The surface that the binder covered on its target, a DUF1540 domain-containing protein from Cellulomonas, was made almost entirely of loops. It mixed small alanines and glycines, which leave backbone within reach, with polar side chains, a tyrosine and several hydrophobic residues. The binder was a minibinder of 78 residues that laid two helices across this surface.

Target sequence: MTDLMDMPAIAECSVAGCSYNDHSHCHAAAITVGGTSGDAQCTTFIPLTVKGGLDKVLSHVGACQRPECAHNSHLECTAESIRVGGGHDLADCLTFAPR

Starting binder sequence: SRLRIQLYQAFDRADLLRGDPELAKRKAAEIRRTVVELVAALGGLSDEVERMIRSVLAEHPPSDEKRALAERIIAAAR

Predicted complex (target, then binder):
Amino acid sequence: MTDLMDMPAIAECSVAGCSYNDHSHCHAAAITVGGTSGDAQCTTFIPLTVKGGLDKVLSHVGACQRPECAHNSHLECTAESIRVGGGHDLADCLTFAPR
Amino acid sequence: SRLRIQLYQAFDRADLLRGDPELAKRKAAEIRRTVVELVAALGGLSDEVERMIRSVLAEHPPSDEKRALAERIIAAAR
């Protein structure tokens, strides 16, 4: 029952085209941040008009696959919260802090 | 646990993508990779972890797509 307390919240997501976005909030059960190089990306992004997710649940960061981020500790994000939005790509982690 | 939540999300995405098989195939690889990495962080595949995967699968409406995804995750985590 306390697992969500350890995962950072998604404070805001401006990617309105994502199936999990509703009124600038992510409703996926959890997201994964990834990408192979450059900007860190929300790999949970689904560019469909069909809406999904959990109506009354706001999402958290379940995993981060970018070890060079200052906030990454053993695939977990240690930031208090993150923001997702358009950067170089359509759905980037805007809190990404590479070292 | 964090793994249980990510498995739930993986199966929810599979349901969401039922109408677009080509997108579902591309996204399945991303989902599988994430879950396999989390399993590795827990010390690898065990009977307990495998039972958790199947338990979360059972919480969702049955489908061949979700069953195949679960089997691919288990195989890749070995």
């Amino acid at each position: 029952m306390t697992d969500l307390m350890d995962m950072p919240a998604i404070a805001e997501c401006s990617v309105a085209g994502c199936s999990y976005n509703d009124h600038s909030h992510c409703h996926a059960a959890a997201i994964t941040v990834g990408g192979t190089s450059g900007d860190a990306q929300c790999t949970t992004f689904i560019p469909l008009t069909v809406k999904g997710g959990l109506d009354k649940v706001l999402s958290h960061v379940g995993a981060c696959q970018r070890p060079e981020c200052a906030h990454n500790s053993h695939l977990e994000c240690t930031a208090e919260s993150i923001r997702v939005g358009g950067g170089h790509d359509l759905a980037d982690c805007l809190t990404f802090a590479p070292r | 646990s964090r793994l249980r939540i990510q498995l739930y999300q993986a199966f929810d995405r599979a349901d969401l993508l039922r109408g677009d098989p080509e997108l579902a195939k591309r996204k399945a690889a991303e989902i599988r990779r994430t879950v396999v990495e989390l399993v590795a962080a827990l010390g690898g595949l065990s009977d307990e972890v495998e039972r958790m995967i199947r338990s979360v699968l059972a919480e969702h409406p049955p489908s061949d797509e979700k069953r195949a995804l679960a089997e691919r995750i288990i195989a890749a985590a070995r």

Nothing was measured in a lab: every structure and every effect described here came from computation.

At the start, binder R2 formed a salt bridge with target E76. Along the binder's first helix, I5, Q6, Y8, Q9, D12, R13, L16 and L17 met target residues including Y20, A29, T32, I46 and L54. Its second helix contributed L23, K27, T34 and E37, which reached the target at L48, the F45 backbone and Q65.

The first candidate carried S1->R, and with this edit in the sequence, predicted affinity was lower. The serine at the binder's tip had only grazed target D3. Arginine might seem a natural partner for an aspartate, but the variant could not be placed reliably on the target, leaving no contacts to explain the loss. The starting design stayed.

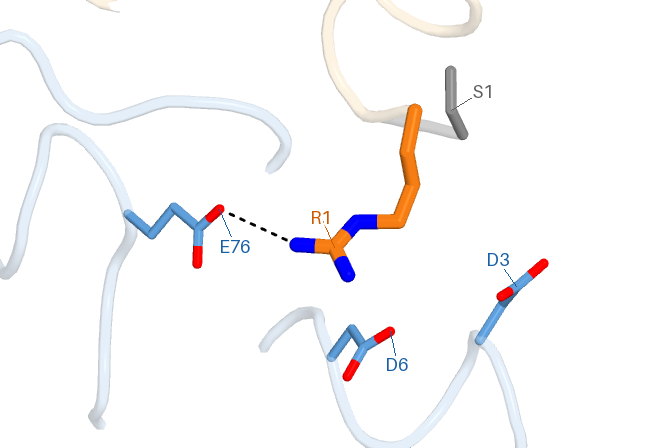
The S1->R edit near target D3, D6 and E76, with the old side chain in gray, the new one in orange and target residues in blue, as in all close-ups. The close-ups each come from a single predicted structure, whose polar contacts are dashed; the text follows the consensus of the predictions, so the two can differ.

The next candidate paired D20->E with A41->D, and judged against the starting design, its predicted hold was firmer. In the binder's loop, the longer E20 rested against target L48, which the aspartate had hardly reached. On the second helix, D41 brushed target H74 and L75. Binder D12 lost its hydrogen bond to target Y20, and binder R13 its contact with target T44. The extra reach of glutamate may have helped, though neither edit was tested alone. Both were carried forward.

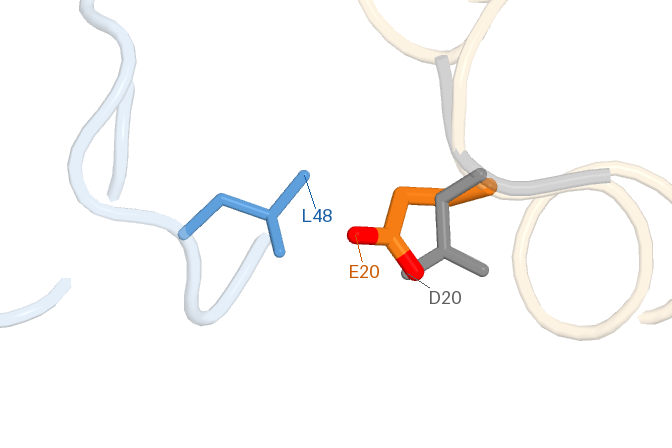
The D20->E edit beside target L48.

In the R2->E variant, the modelled interaction was greatly weakened. Binder R2 had lain against target M7, hydrogen-bonded to the backbone of target G62 and L75, and paired its charge with target E76. Glutamate cannot donate those bonds and would face a like charge, which probably explains why no dependable bound arrangement emerged. The arginine stayed.

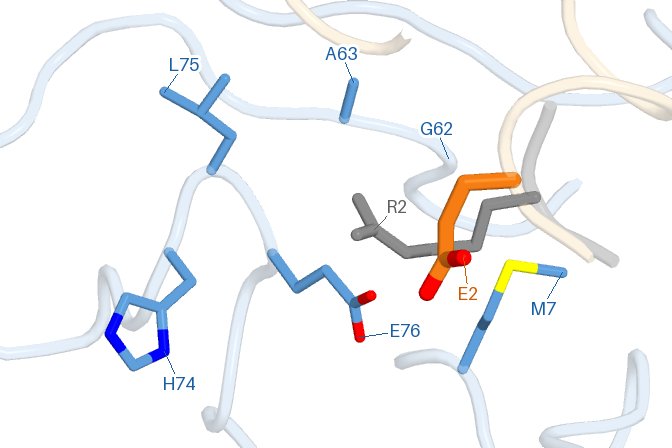
The R2->E edit among target M7, G62, L75 and E76.

According to the model, R13->Q with T34->L increased binding. Binder Q13 kept the arginine's contact with target I46 but gave up its hydrogen bond to the target T43 backbone. Binder L34 traded a hydrogen bond to target Q65 for packing across target T32, A63 and Q65, while binder R2 lost its bond to the target G62 backbone. Broader nonpolar contact may have outweighed the lost bonds, but the credit belonged to the pair, and both edits entered the best design so far.

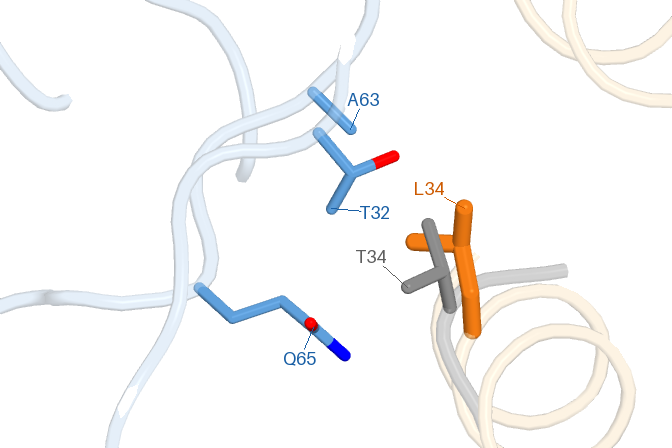
The T34->L edit facing target T32, A63 and Q65.

Once L34->H and E37->Y were in the sequence, expected affinity fell sharply. Binder H34 still met target T32 and Q65 but no longer A63. Binder Y37 stayed against target L75 without the glutamate's hydrogen bond to Q65. Elsewhere, binder Q13 and L38 came away from target I46 and L75, although binder D12 regained its bond to target Y20. The two rings seemed to suit this patch poorly, and neither was kept.

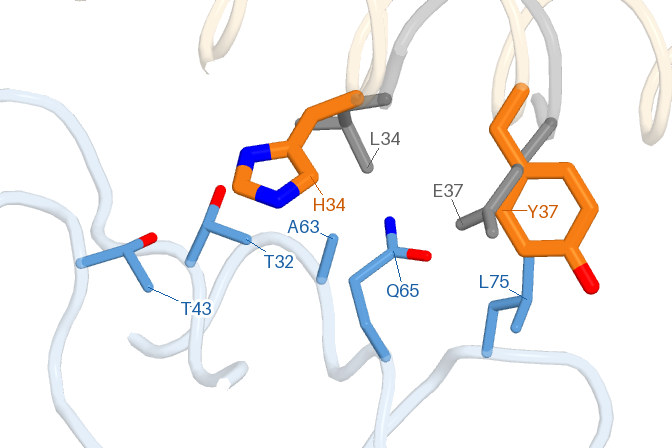
The L34->H and E37->Y edits near target T32, A63, Q65 and L75.

Against the best design so far, the candidate with L23->A and K27->M had a far looser predicted hold. Binder L23 had leaned on target L48, while binder K27 had lain along target I46 and hydrogen-bonded to the backbone of T43 and F45. Alanine has little reach, and methionine lacks the amine that backbone carbonyls accept. Either loss could have mattered, and the variant's position on the target was uncertain. Both edits were dropped.

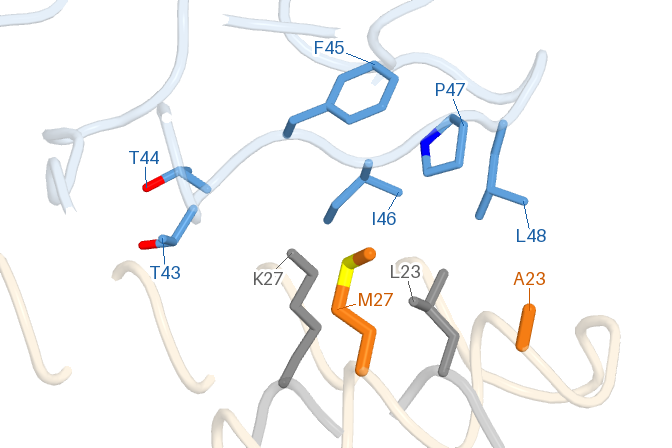
The K27->M and L23->A edits along target residues T43 to L48.

With Y8->R and L23->I, the computed interaction was weakened. Binder I23 touched target L48 just as the leucine had. Binder R8, however, found no lasting partner where the tyrosine had covered target A29 and L54. A charged, flexible side chain was plausibly a poor match for that nonpolar spot, though the isoleucine could not be ruled out as a cause. The pair was set aside.

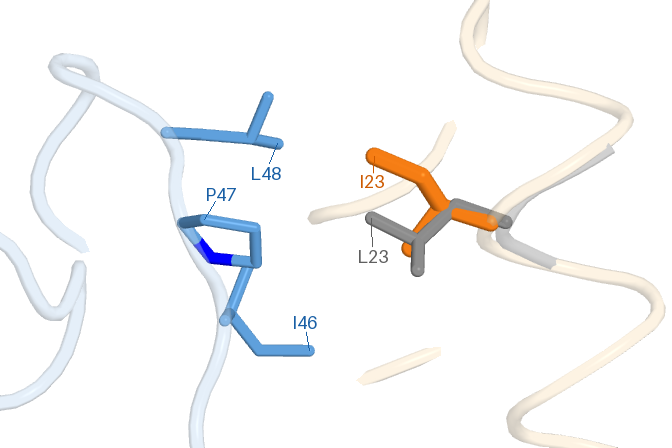
The L23->I edit beside target I46, P47 and L48.

The model indicated that Y8->F left binding essentially unaffected. Phenylalanine at this binder position covered the same target residues, A29 and L54, suggesting that the tyrosine's hydroxyl added little. The best design so far retained Y8.

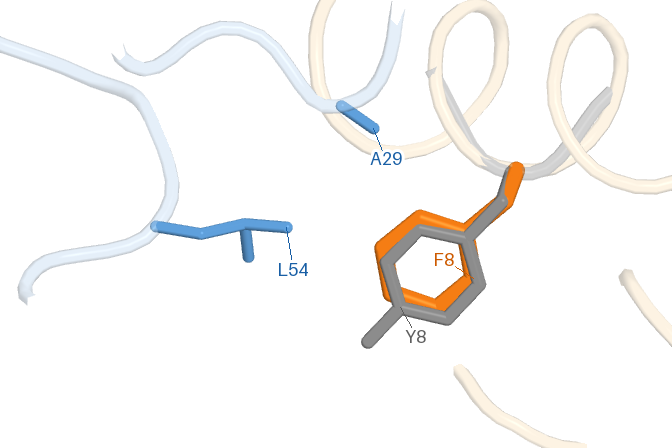
The Y8->F edit next to target A29 and L54.

With Q9->L in place, predicted affinity was much lower. Binder Q9 had touched target A28 and hydrogen-bonded to both target Y20 and the A29 backbone. Leucine, similar in size but unable to form such bonds, met only target T44. Binder Q13 and L23 also lost their contacts with target I46 and L48. The amide appeared to help seat the helix, and it stayed.

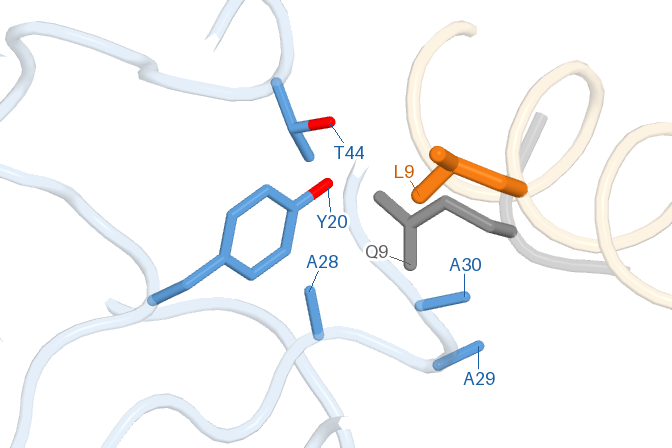
The Q9->L edit among target Y20, A28, A29 and T44.

The candidate combining E30->R and L38->R was predicted to hold far more loosely than the best design so far. Binder position 30 went from skimming target T43 to skimming target M7, and R38 had no consistent contact where the leucine had rested on target L75. The whole binder shifted, separating its Y8, L34 and E37 from target L54, T32 and L75, respectively. Replacing a hydrophobic contact with a charge may have contributed, but the edits were not tested apart. Both were discarded.

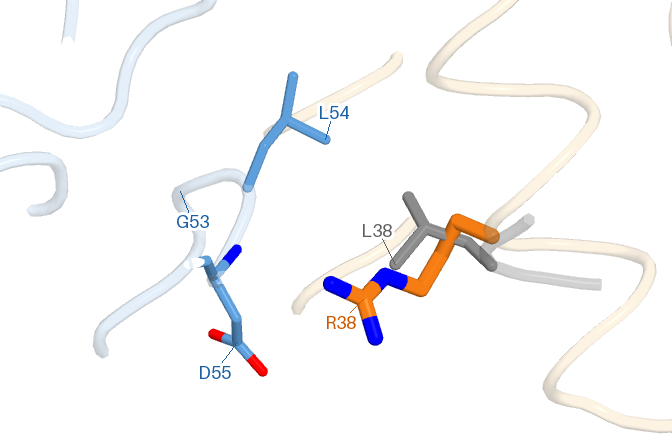
The L38->R edit with target G53, L54 and D55, the old binder overlaid on the new pose.

In the variant with L16->T and E30->N, the modelled interaction was much weaker, and no trustworthy placement was found. Binder L16 had nestled among target Y20, I46, V50 and G52, whereas binder E30 had scarcely met target T43. That made the shorter, more polar threonine the likelier cause, though this remained an inference. Neither edit was adopted.

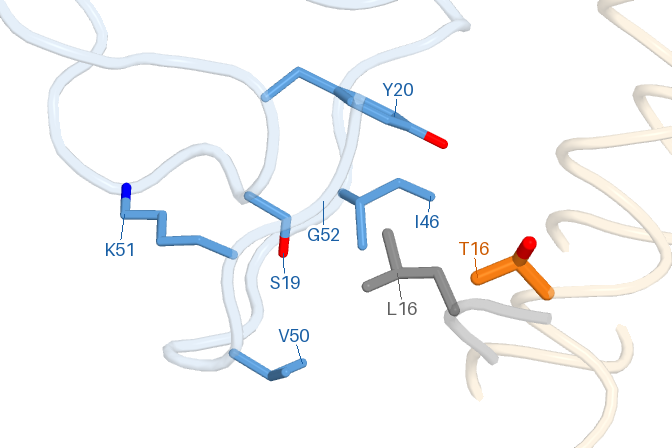
The L16->T edit near target Y20, I46, V50 and G52, with the variant overlaid on the earlier pose.

Together, E37->W and D41->L decreased binding in the model. Binder L41 lay against target L75, as D41 by then did. Binder W37 touched target Q65 and L75 but lacked the glutamate's hydrogen bond to Q65. As with the earlier tyrosine, an aromatic ring may have been a poor exchange for that bond, although both candidates carried a second edit. The two acidic residues stayed.

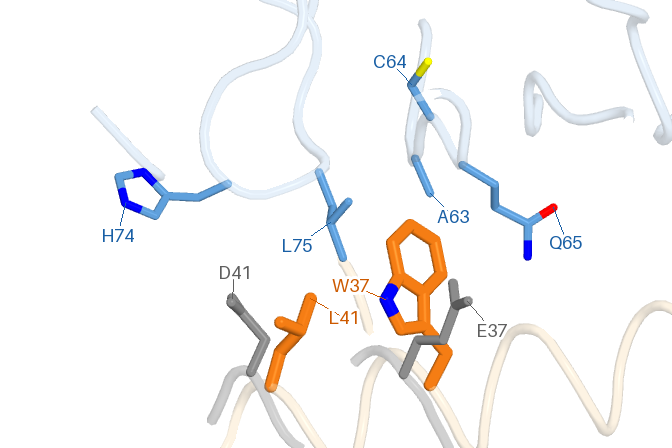
The E37->W and D41->L edits near target Q65, H74 and L75.

Once Y8->L and L34->T were introduced, expected affinity was about the same. Binder L8 only just reached target A29, while the restored T34 hydrogen-bonded to target T32 and Q65. Binder Q9 and L16 lost contact with target A28 and I46. Either both positions were tolerant or their effects cancelled, a reason for caution in crediting L34 with the earlier gain. The best design so far was unchanged.

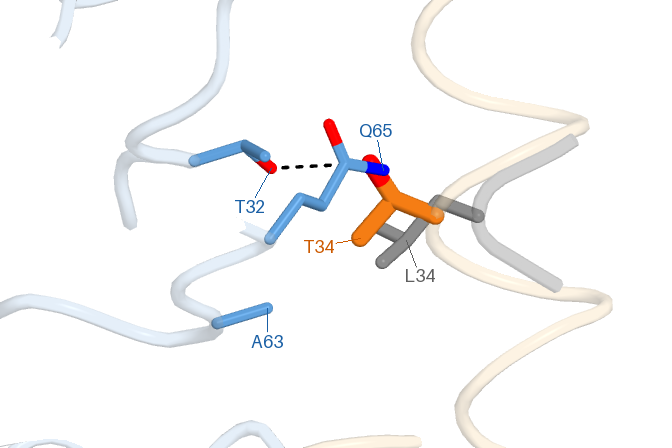
The L34->T edit facing target T32, A63 and Q65.

Compared with the best design so far, the S1->L variant had a looser predicted hold. Neither serine nor leucine kept up any contact with the target. Binder Y8 slipped away from target L54, but the contacts offered no clear account of why an edit at the tip should matter. The serine remained.

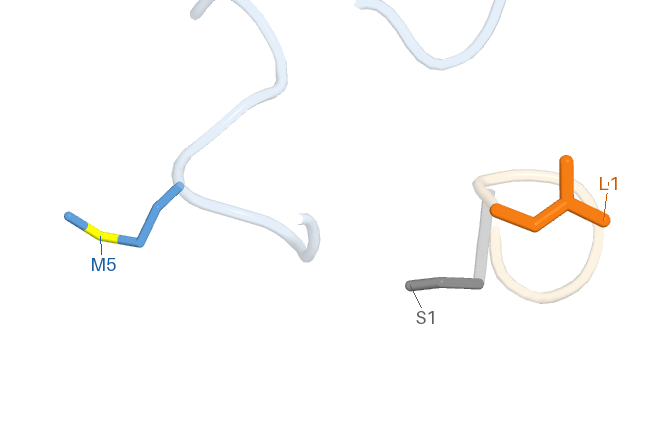
The S1->L edit near target M5.

In the D12->Y variant, the computed interaction was strengthened. The binder's aspartate had sat at the fringe of target Y20, G53 and L54. Tyrosine settled against all three and hydrogen-bonded to the G53 backbone, and binder Q13 gained a bond to target Y20. In exchange, binder Y8 lost target L54, and binder L16 lost target I46 and V50. A large ring with a polar tip apparently filled space that the short acid had left open. This single edit was carried forward.

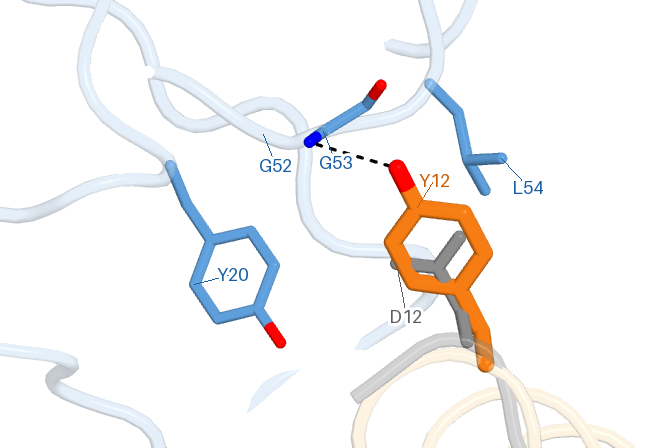
The D12->Y edit among target Y20, G52, G53 and L54.

According to the model, R2->Q with I5->E greatly decreased binding, and the binder had no well-defined position. Its R2 had been bonding to the backbone of target D6 and V61 as well as pairing with E76, and its I5 had covered target M7, A29 and A30. Removing the salt bridge while bringing a charge to a nonpolar patch offered two plausible causes. Neither edit was kept.

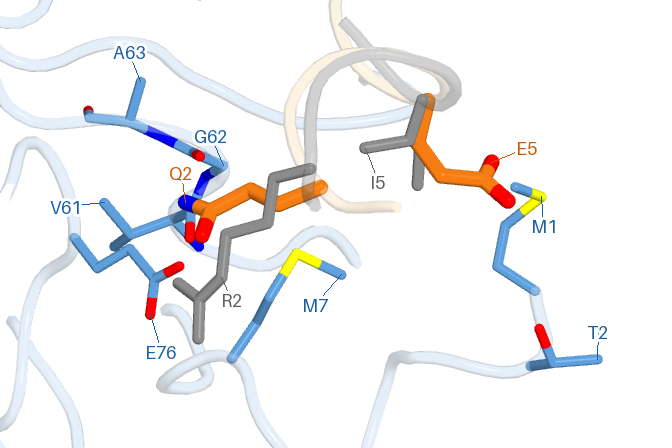
The R2->Q and I5->E edits near target M7, V61 and E76, with the variant overlaid on the earlier pose.

With Q9->Y in the sequence, predicted affinity dropped steeply, and the model could not settle on a placement. Binder Q9 had still been linking target Y20 and the A29 backbone through hydrogen bonds. Tyrosine has a hydroxyl, but on a rigid ring that probably could not reproduce the amide's geometry. As with leucine, the glutamine was preferred.

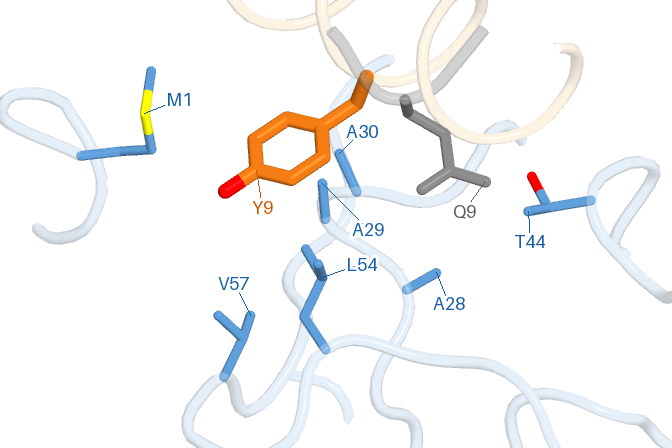
The Q9->Y edit near target A28, A29, A30 and T44, with the variant overlaid on the earlier pose.

The best design overall was therefore the D12->Y candidate, which also carried R13->Q, D20->E, T34->L and A41->D. Its interface was modelled with confidence, and it was predicted to bind far better than the starting design.

Final binder sequence: SRLRIQLYQAFYQADLLRGEPELAKRKAAEIRRLVVELVADLGGLSDEVERMIRSVLAEHPPSDEKRALAERIIAAAR

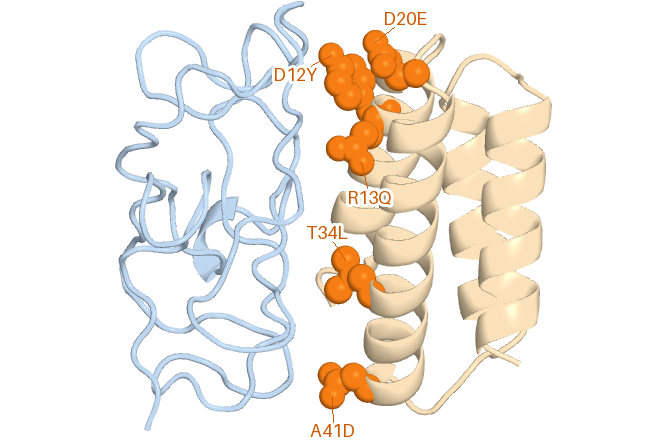
The final complex, with the target in pale blue, the binder in pale orange and side chains that differ from the start as orange spheres.

Against this target, the predictions favored a binder with arginine at position 2, opposite target E76, and glutamine at 9, bonding to target Y20 and the A29 backbone. They also favored tyrosine at 12, against target Y20, G53 and L54. Evidence from paired edits supported lysine at 27 for the target T43 and F45 backbone, glutamate at 37 for target Q65, and hydrophobic side chains at 5, 16, 23 and 38, facing target A29, Y20, L48 and L75, respectively. Binder Q6 bonded to target I31 and T32 but was never varied. Position 8 accepted phenylalanine, and leucine there was tolerated alongside threonine at 34.

The predictions argued against enlarging binder S1, removing the charge at 2, replacing the amide at 9, shrinking L16, putting aromatic rings at 37, or bringing charges to the nonpolar contacts at 5, 8 and 38. Overall, they favored preserving hydrogen bonds to the target's loops at the key positions and adding bulk where a short side chain had left a neighboring surface uncovered.